Interviewer: The target is the large ribosomal subunit protein uL22 from an Elusimicrobiota bacterium: MQGKCDSRYLRHAPRKVAQVLKIIRGRTVSDAMQILGNTGKSCSDAIRKALASALANANGAKSPERFRVAQCYVNRGAFMKRMMPRARGSAAMFTRKTSHITVVVSDEHHTA
The starting binder is a nanobody: EVQLVESGGGLVQAGGSLRLSCVASGIGANLDYMAWYRQPPGNERDWVATIYGTSTNYADSVKGRFTVSRDNAKNTLYLQMNSLEPEDTATYYCWDMLYWIWGQGTLVTVSS

Structure prediction before any mutation:
């Protein structure tokens, strides 16, 4: 059984998301959820929701302890440009990074 | 610190109906990714139903007899159980997939 979630246009920097995904890759979903709950990072909520959606898509609630984070990665999303007022009536351009997160959960083993 | 409290269990004759409730409380509590499980006496905990977003899934043994629903205004998850059979006798638990948290359970006994 395998389940996938694609979460797009998340307002989190891809580098920070990648750091968290690295920690949970290959772990059981149960362990990954515990780790995400303890990190205190804002992107952890988005990743937790992606894991829950992927598990639900696999109908993994039937045997949730059997599932692992089989694959997870982040891609750079669209950059958004923002105008920001400055003192004395001037304005400056800023960019905001977004992320696309993909998570795959599975209960399969390589050994037969 | 999300908490789940089940209620509505009891003794019912075969063919009867019961509605179970699961009230979620605490900071961050919501009903987006929830499931019902049951543990028959002397057996392992079995999956019953999952609700996530607008989707629902049911175990084959309860399909057509049980219905999961939620009332977001009351922060309450429901399990409507109809056409109860003695094999439905179990302690019923609600489970939050996002926080990986279980309720205390409510006992349902179906007499023949």
């Amino acid at each position: 059984m395998q389940g996938k979630c694609d979460s797009r246009y998340l307002r989190h920097a891809p580098r920070k998301v990648a750091q968290v995904l690295k920690i949970i890759r290959g772990r059981t979903v149960s362990d990954a959820m515990q780790i995400l709950g303890n990190t205190g990072k804002s992107c952890s909520d988005a990743i937790r929701k992606a894991l829950a959606s992927a598990l639900a898509n696999a109908n993994g609630a039937k045997s949730p302890e059997r599932f692992r984070v089989a694959q997870c990665y982040v891609n750079r999303g669209a950059f958004m440009k923002r105008m920001m007022p400055r003192a004395r009536g001037s304005a400056a351009m800023f960019t905001r990074k977004t992320s696309h997160i993909t998570v795959v959960v599975s209960d399969e083993h390589h050994t037969a | 610190e999300v908490q789940l409290v089940e209620s509505g269990g009891g003794l019912v004759q075969a063919g009867g109906s019961l509605r179970l409730s699961c009230v979620a409380s605490g900071i961050g509590a919501n009903l987006d990714y929830m499931a019902w499980y049951r543990q028959p006496p002397g057996n392992e905990r079995d999956w019953v139903a999952t609700i996530y977003g607008t989707s629902t899934n049911y175990a084959d043994s309860v399909k057509g007899r049980f219905t999961v629903s939620r009332d977001n205004a009351k922060n309450t998850l429901y399990l409507q159980m109809n056409s109860l059979e003695p094999e439905d006798t179990a302690t019923y638990y609600c489970w939050d997939m996002l926080y990986w948290i279980w309720g205390q359970g409510t006992l349902v006994t179906v007499s023949s």

Designer: Structures and binding outcomes alike are computed from models here, and no experiment has tested them.

Interviewer: Numbering each chain sequentially, take the first variant, Y52R with W95S. How does it fare?

Designer: The calculation strongly disfavors it, so the parent stays as it was. In the parent, Y52 in CDR2 lies against the target's A56 and hydrogen-bonds to its N57, while W95 in CDR3 covers the target's P64. With both edits, the model finds no binding pose it trusts. A likely reason is that a charged side chain and a small polar one replace two broad aromatics on a largely nonpolar surface. The pair can't tell us which edit matters more.

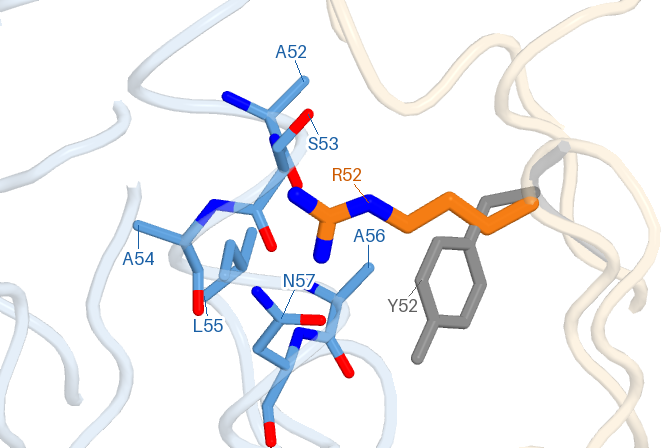
Close-up of Y52R laid onto the parent's pose, with the old side chain gray, the new one orange and the target's residues, including A56 and N57, blue. Only one of the repeated predictions is pictured each time, with dashes for its possible hydrogen bonds; a bond that most other predictions lack is treated as absent in the text.

Interviewer: And Y33F with T50D?

Designer: Strongly disfavored, so the parent is kept. Y33, in CDR1, touches the target's A52 and S53 and hydrogen-bonds to S53; T50, in CDR2, rests on the target's A61. The combined variant has no reliable modeled pose. F33 lacks the hydroxyl, and D50 brings a charge to a nonpolar neighbor, so either edit could plausibly hurt.

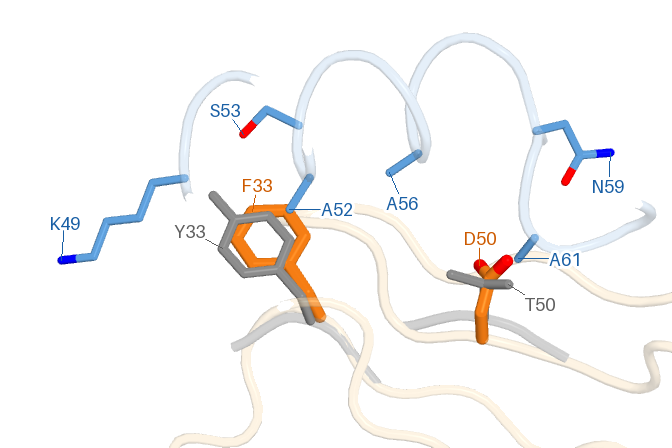
Close-up of Y33F and T50D laid onto the parent's pose, with the target's A52, S53 and A61 among the residues drawn.

Interviewer: What about W100I?

Designer: This single edit is strongly disfavored by the calculation, and it isn't carried forward. W100 in CDR3 sits against the target's V29, S30, M33, L55 and P64, with hydrogen bonds to S30 and E65. Once it becomes isoleucine, the predicted pose is no longer dependable. Isoleucine is nonpolar too, but it is smaller and not aromatic, so it probably fills this broad patch poorly.

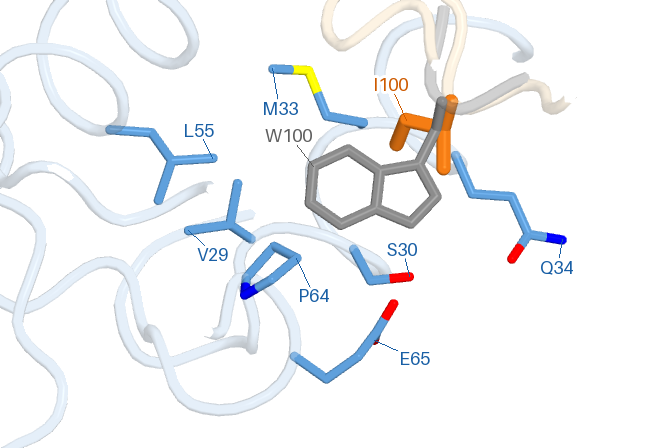
Close-up of W100I laid onto the parent's pose, with the target's V29, S30, M33, L55, P64 and E65 among the residues drawn.

Interviewer: Next is W95M. What does the calculation say?

Designer: It is neutral: the edit is neither favored nor disfavored, and the parent remains. W95 covers the target's P64, whereas M95 makes no lasting contact with the target. Elsewhere, the binder's framework residues R45 and D46 form salt bridges with the target's E65 and K62. Those new charge pairs may offset the lost contact, though the model doesn't prove it.

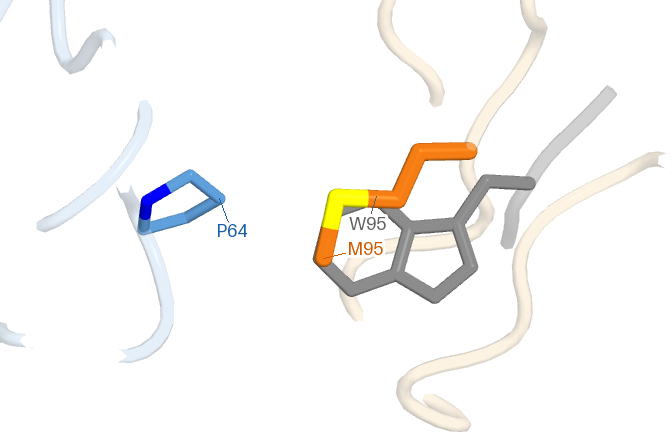
Close-up of W95M beside the target's P64.

Interviewer: Now N57Q with Y99W?

Designer: The calculation favors this variant, and both edits enter the parent. N57, in CDR2, makes only marginal contact with the target's A56 and N59; Q57 hydrogen-bonds to the backbone of A56. In CDR3, Y99 lies on the target's R48, and W99 covers G37 as well. The longer amide and the larger aromatic plausibly each add contact, but they were tried together, so neither can be credited alone.

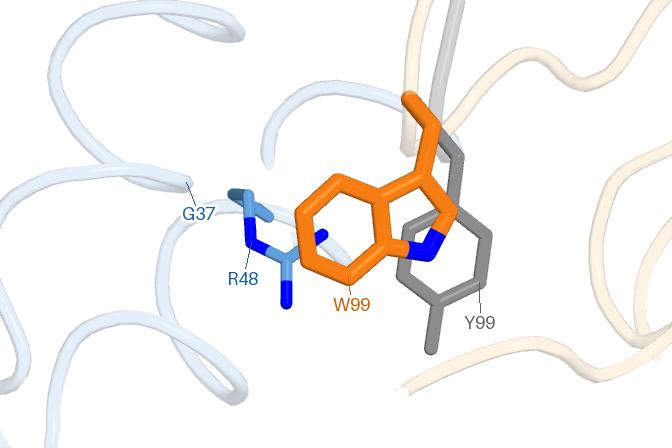
Close-up of Y99W beside the target's G37 and R48.

Interviewer: Y33L comes next. Does it help or hurt?

Designer: It hurts: the edit is plainly disfavored, and the parent keeps Y33. That tyrosine touches the target's K49, A52 and S53 and hydrogen-bonds to S53. L33 retains only A52. The binder's Y52 picks up S53, but its Q57 loses the hydrogen bond to the backbone of A56. Leucine is smaller and has no hydroxyl, which fits the thinner contact.

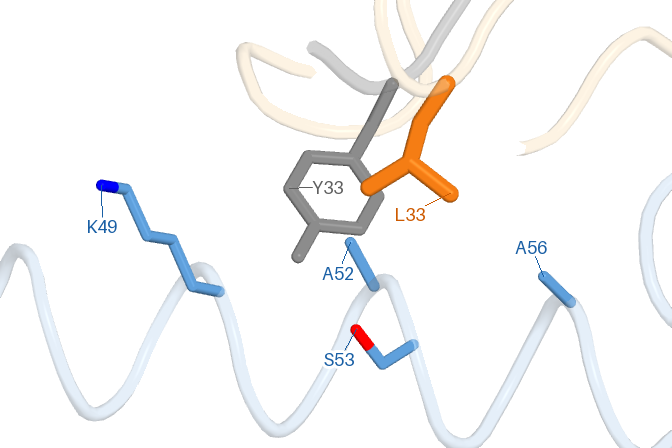
Close-up of Y33L beside the target's K49, A52, S53 and A56.

Interviewer: How about Y52H with M97I?

Designer: Strongly disfavored, and the parent is unchanged. Y52 contacts the target's A56 and hydrogen-bonds to N57; H52 hydrogen-bonds to S53 instead. M97 in CDR3 spans the target's A52, L55 and A56, but I97 keeps only A52. The binder's Y33 also leaves S53, and its Q57 loses the backbone of A56. Both new side chains are smaller, which may explain the reduced coverage, but the two effects can't be separated.

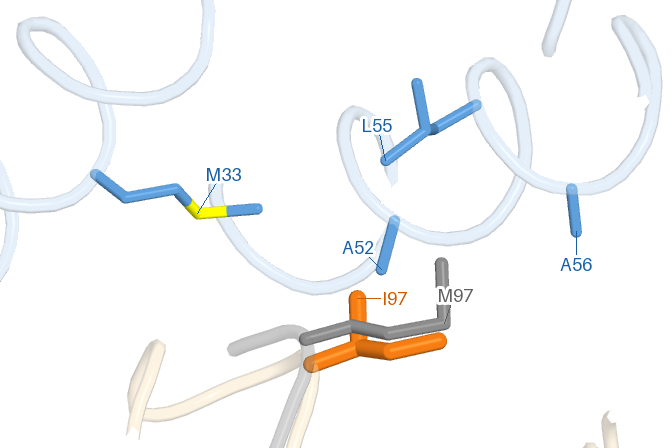
Close-up of M97I beside the target's M33, A52, L55 and A56.

Interviewer: And M97P on its own?

Designer: By the calculation, this edit is strongly disfavored, and M97 stays in the parent. The methionine reaches the target's A52, L55 and A56, three nonpolar helical residues. P97 leaves the model without a trustworthy pose. Proline is nonpolar as well, but more compact, so it probably can't span the same patch.

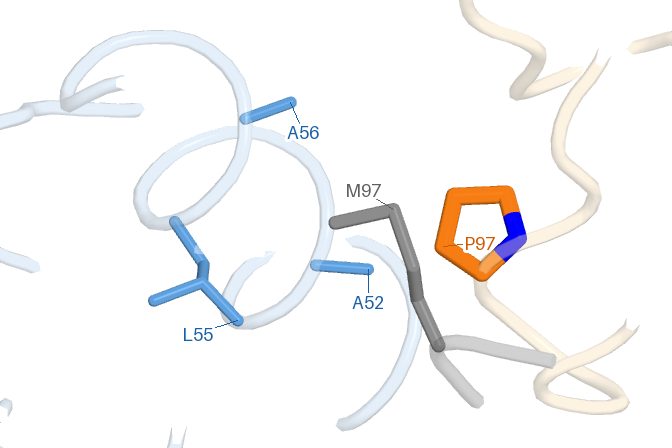
Close-up of M97P laid onto the parent's pose, with the target's A52, L55 and A56.

Interviewer: Position 100 again, this time W100F?

Designer: The calculation favors it, so F100 joins the parent. W100 touches the target's V29, S30, M33, L55 and P64 and hydrogen-bonds to S30. F100 gives up that hydrogen bond but keeps all five neighbors and adds E65. Nearby, the binder's Y37 reaches K62 and P64, and its R45 hydrogen-bonds to the backbone of K62. There are losses too: Y33 no longer contacts S53, and W47 leaves A61. Phenylalanine is still a sizeable aromatic, which may be what this patch needs most.

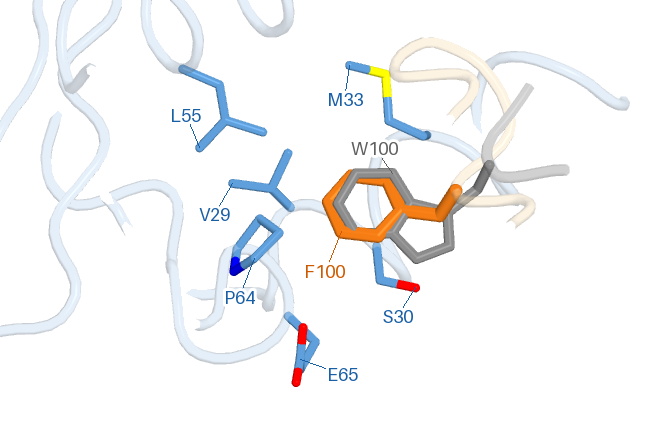
Close-up of W100F beside the target's V29, S30, M33, L55, P64 and E65.

Interviewer: What happens with L31V and T54D?

Designer: This variant is favored, and both edits are carried forward. Yet neither L31 in CDR1 nor T54 in CDR2 has a steady contact with the target, and neither do V31 and D54. The one recorded gain is elsewhere: the binder's W99 now also touches the target's Q34. The contacts don't really explain the preference, and the pair doesn't show which edit matters.

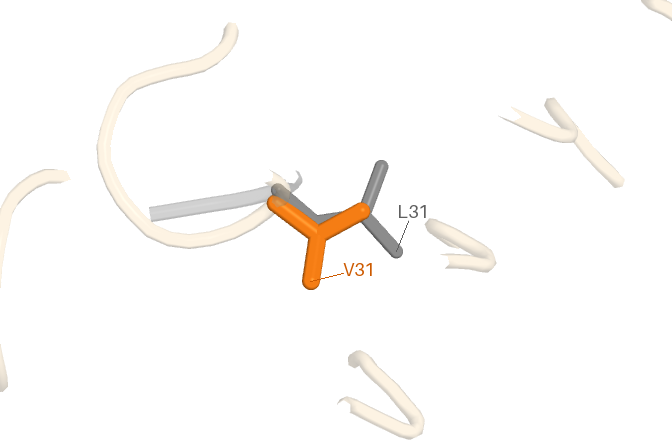
Close-up of L31V, with no target residue near enough to be drawn.

Interviewer: Then Y33G with L98V?

Designer: Strongly disfavored; the parent holds. Its Y33 lies against the target's K49 and A52. L98, in CDR3, contacts M33 and R48, and its own backbone hydrogen-bonds to R48. With both edits, the predicted pose can't be relied on. Both replacements are smaller, so lost contact area is a reasonable inference, but the blame can't be divided.

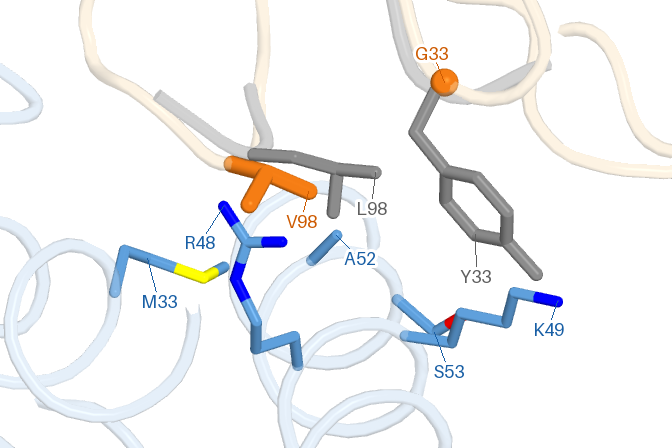
Close-up of Y33G and L98V laid onto the parent's pose, with the target's M33, R48, K49 and A52 among the residues drawn.

Interviewer: Y52K is a single edit. What is its outcome?

Designer: The calculation strongly disfavors it, and Y52 remains. In the parent, this tyrosine touches the target's S53 and A56 and hydrogen-bonds to N57. K52 yields no credible modeled complex. A flexible, charged chain probably can't replace a broad aromatic against these small, uncharged residues.

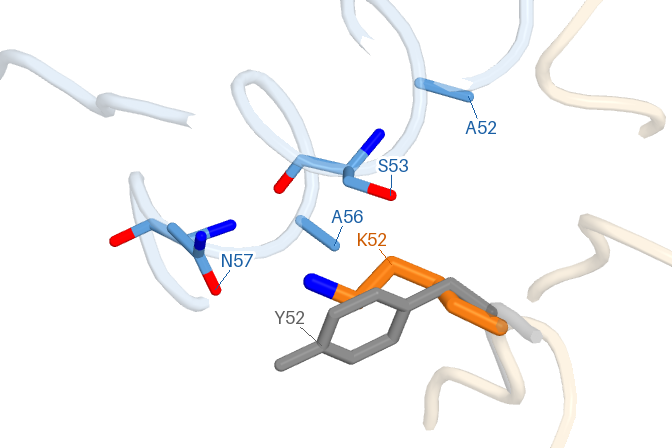
Close-up of Y52K laid onto the parent's pose, with the target's A52, S53, A56 and N57.

Interviewer: Y33Q with L98I?

Designer: Also strongly disfavored, leaving the parent as it is. Y33 contributes contacts to the target's K49 and A52, and L98 contributes M33, R48 and the backbone hydrogen bond to R48. The model can't settle the variant at the site. Q33 is polar and lacks an aromatic ring, a plausible weakness, while I98 is as nonpolar as leucine but differently shaped. Their separate effects are unknown.

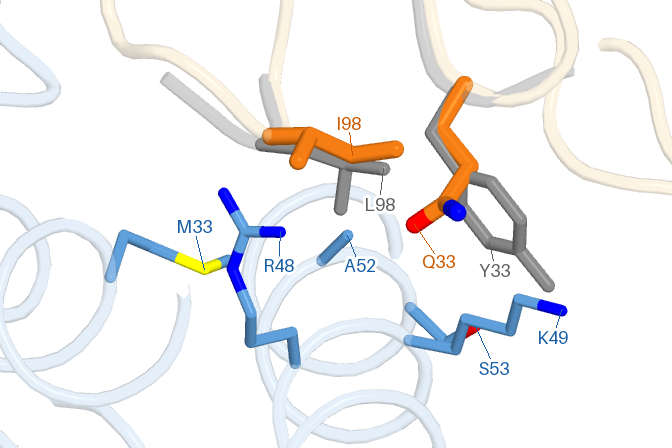
Close-up of Y33Q and L98I laid onto the parent's pose, with the target's M33, R48, K49 and A52 among the residues drawn.

Interviewer: What of Y33W with Y52V?

Designer: The parent survives this one too, as the calculation strongly disfavors the variant. Y33 covers the target's K49 and A52; Y52 covers S53 and A56 and hydrogen-bonds to N57. No convincing pose emerges with W33 and V52. Valine is small and can't make a side-chain hydrogen bond, so it may leave a gap, but the larger W33 could contribute as well.

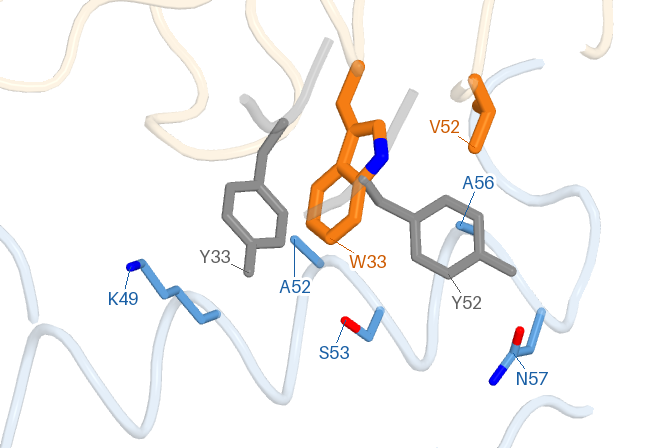
Close-up of Y33W and Y52V with the target's K49, A52, S53, A56 and N57.

Interviewer: And Y33K by itself?

Designer: Strongly disfavored, so Y33 is retained. The tyrosine touches the target's K49 and A52, and with K33 the modeled binding mode becomes unreliable. The likely trouble is charge: a positive side chain now sits where its neighbor K49 is also positive.

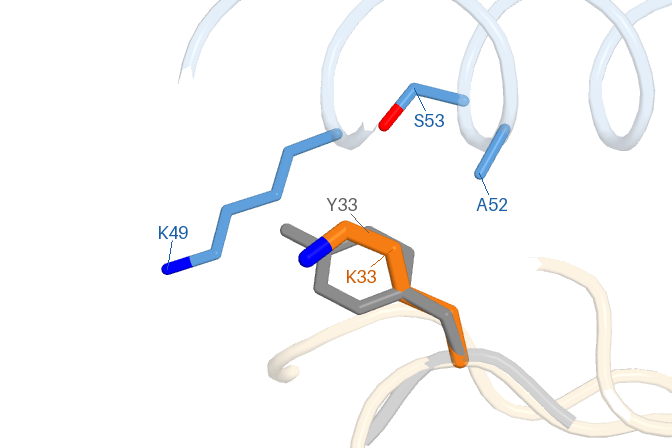
Close-up of Y33K laid onto the parent's pose, with the target's K49, A52 and S53.

Interviewer: L98F with F100D?

Designer: It is strongly disfavored, and neither edit is adopted. L98 contacts the target's M33 and R48, with its backbone hydrogen-bonded to R48. F100 fills the patch formed by V29, S30, M33, L55, P64 and E65. The variant has no confidently predicted complex. An acid at position 100 would meet a mostly nonpolar patch that also holds the acidic E65, a probable mismatch, though F98 may add to the problem.

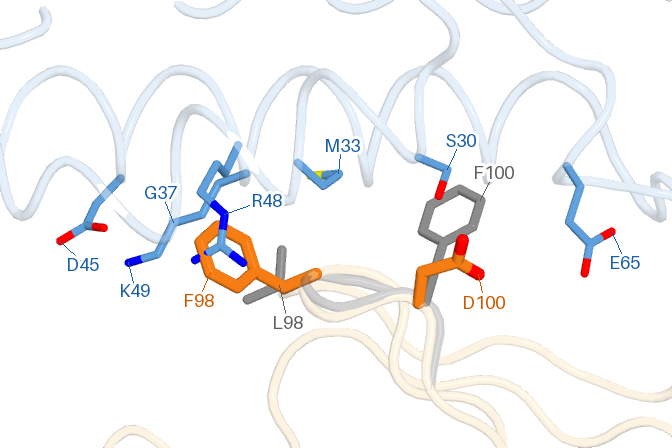
Close-up of L98F and F100D laid onto the parent's pose, with the target's S30, M33, R48 and E65 among the residues drawn.

Interviewer: How does Y33T with F100G do?

Designer: Strongly disfavored again, with the parent unchanged. Y33 contacts the target's K49 and A52, and F100 covers V29, S30, M33, L55, P64 and E65. Neither T33 nor G100 can be placed with confidence. Two aromatic side chains give way to a small one and to none at all, so a large loss of contact is the natural inference, without dividing it between them.

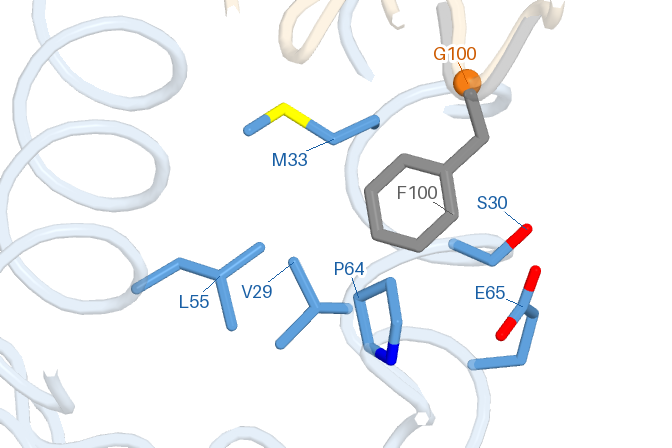
Close-up of F100G laid onto the parent's pose, with the target's V29, S30, M33, L55, P64 and E65.

Interviewer: And Y33F with Y52W?

Designer: The calculation strongly disfavors it, and the parent stands. Y33 touches the target's K49 and A52, while Y52 touches S53 and A56 and hydrogen-bonds to N57. In the variant, neither F33 nor W52 holds a steady contact, and the binder's L98 loses M33. Both replacements are aromatic but lack tyrosine's hydroxyl, which may matter; the pair can't show at which position.

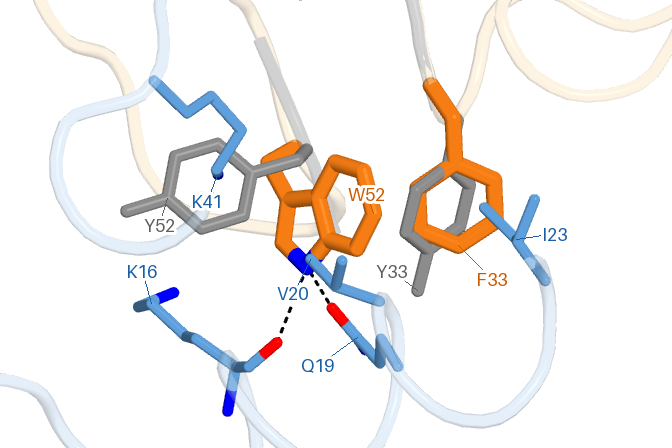
Close-up of Y33F and Y52W with the parent binder laid onto the variant's pose, and the target's K16, Q19, V20, I23 and K41 drawn.

Interviewer: Which design stands at the end?

Designer: The parent carrying N57Q, Y99W, W100F, L31V and T54D, which the calculation strongly favors over the starting design: EVQLVESGGGLVQAGGSLRLSCVASGIGANVDYMAWYRQPPGNERDWVATIYGDSTQYADSVKGRFTVSRDNAKNTLYLQMNSLEPEDTATYYCWDMLWFIWGQGTLVTVSS

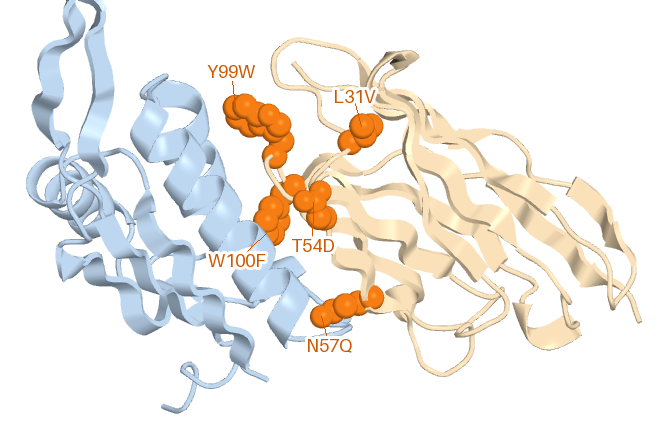
The whole final complex, with the target pale blue, the binder pale orange and the side chains that differ from the start shown as orange spheres.

Interviewer: So what does this target want from a binder?

Designer: The predictions favor a mostly aromatic and nonpolar surface. At position 100, a large aromatic suits the patch around the target's V29, M33, L55 and P64: phenylalanine is preferred to tryptophan, and isoleucine alone fails. Methionine at 97 suits A52, L55 and A56, and proline there fails.

Keep tyrosine at 33 and 52. Leucine or lysine alone at 33 is disfavored, as is lysine alone at 52; the other replacements came in pairs, so their individual effects are uncertain. Leucine at 98 is also worth keeping, though every change there was paired. Position 95 is more forgiving, since methionine is neutral, but serine was tried only alongside another edit.

Tryptophan at 99 and glutamine at 57 look useful as a pair, as do V31 and D54, whose benefit the contacts don't explain. At the edge, the final model has the binder's R45 and D46 in salt bridges with the target's E65 and K62, so opposite charges suit that rim. What the predictions advise against is placing charge, or very small side chains, where the central aromatics sit.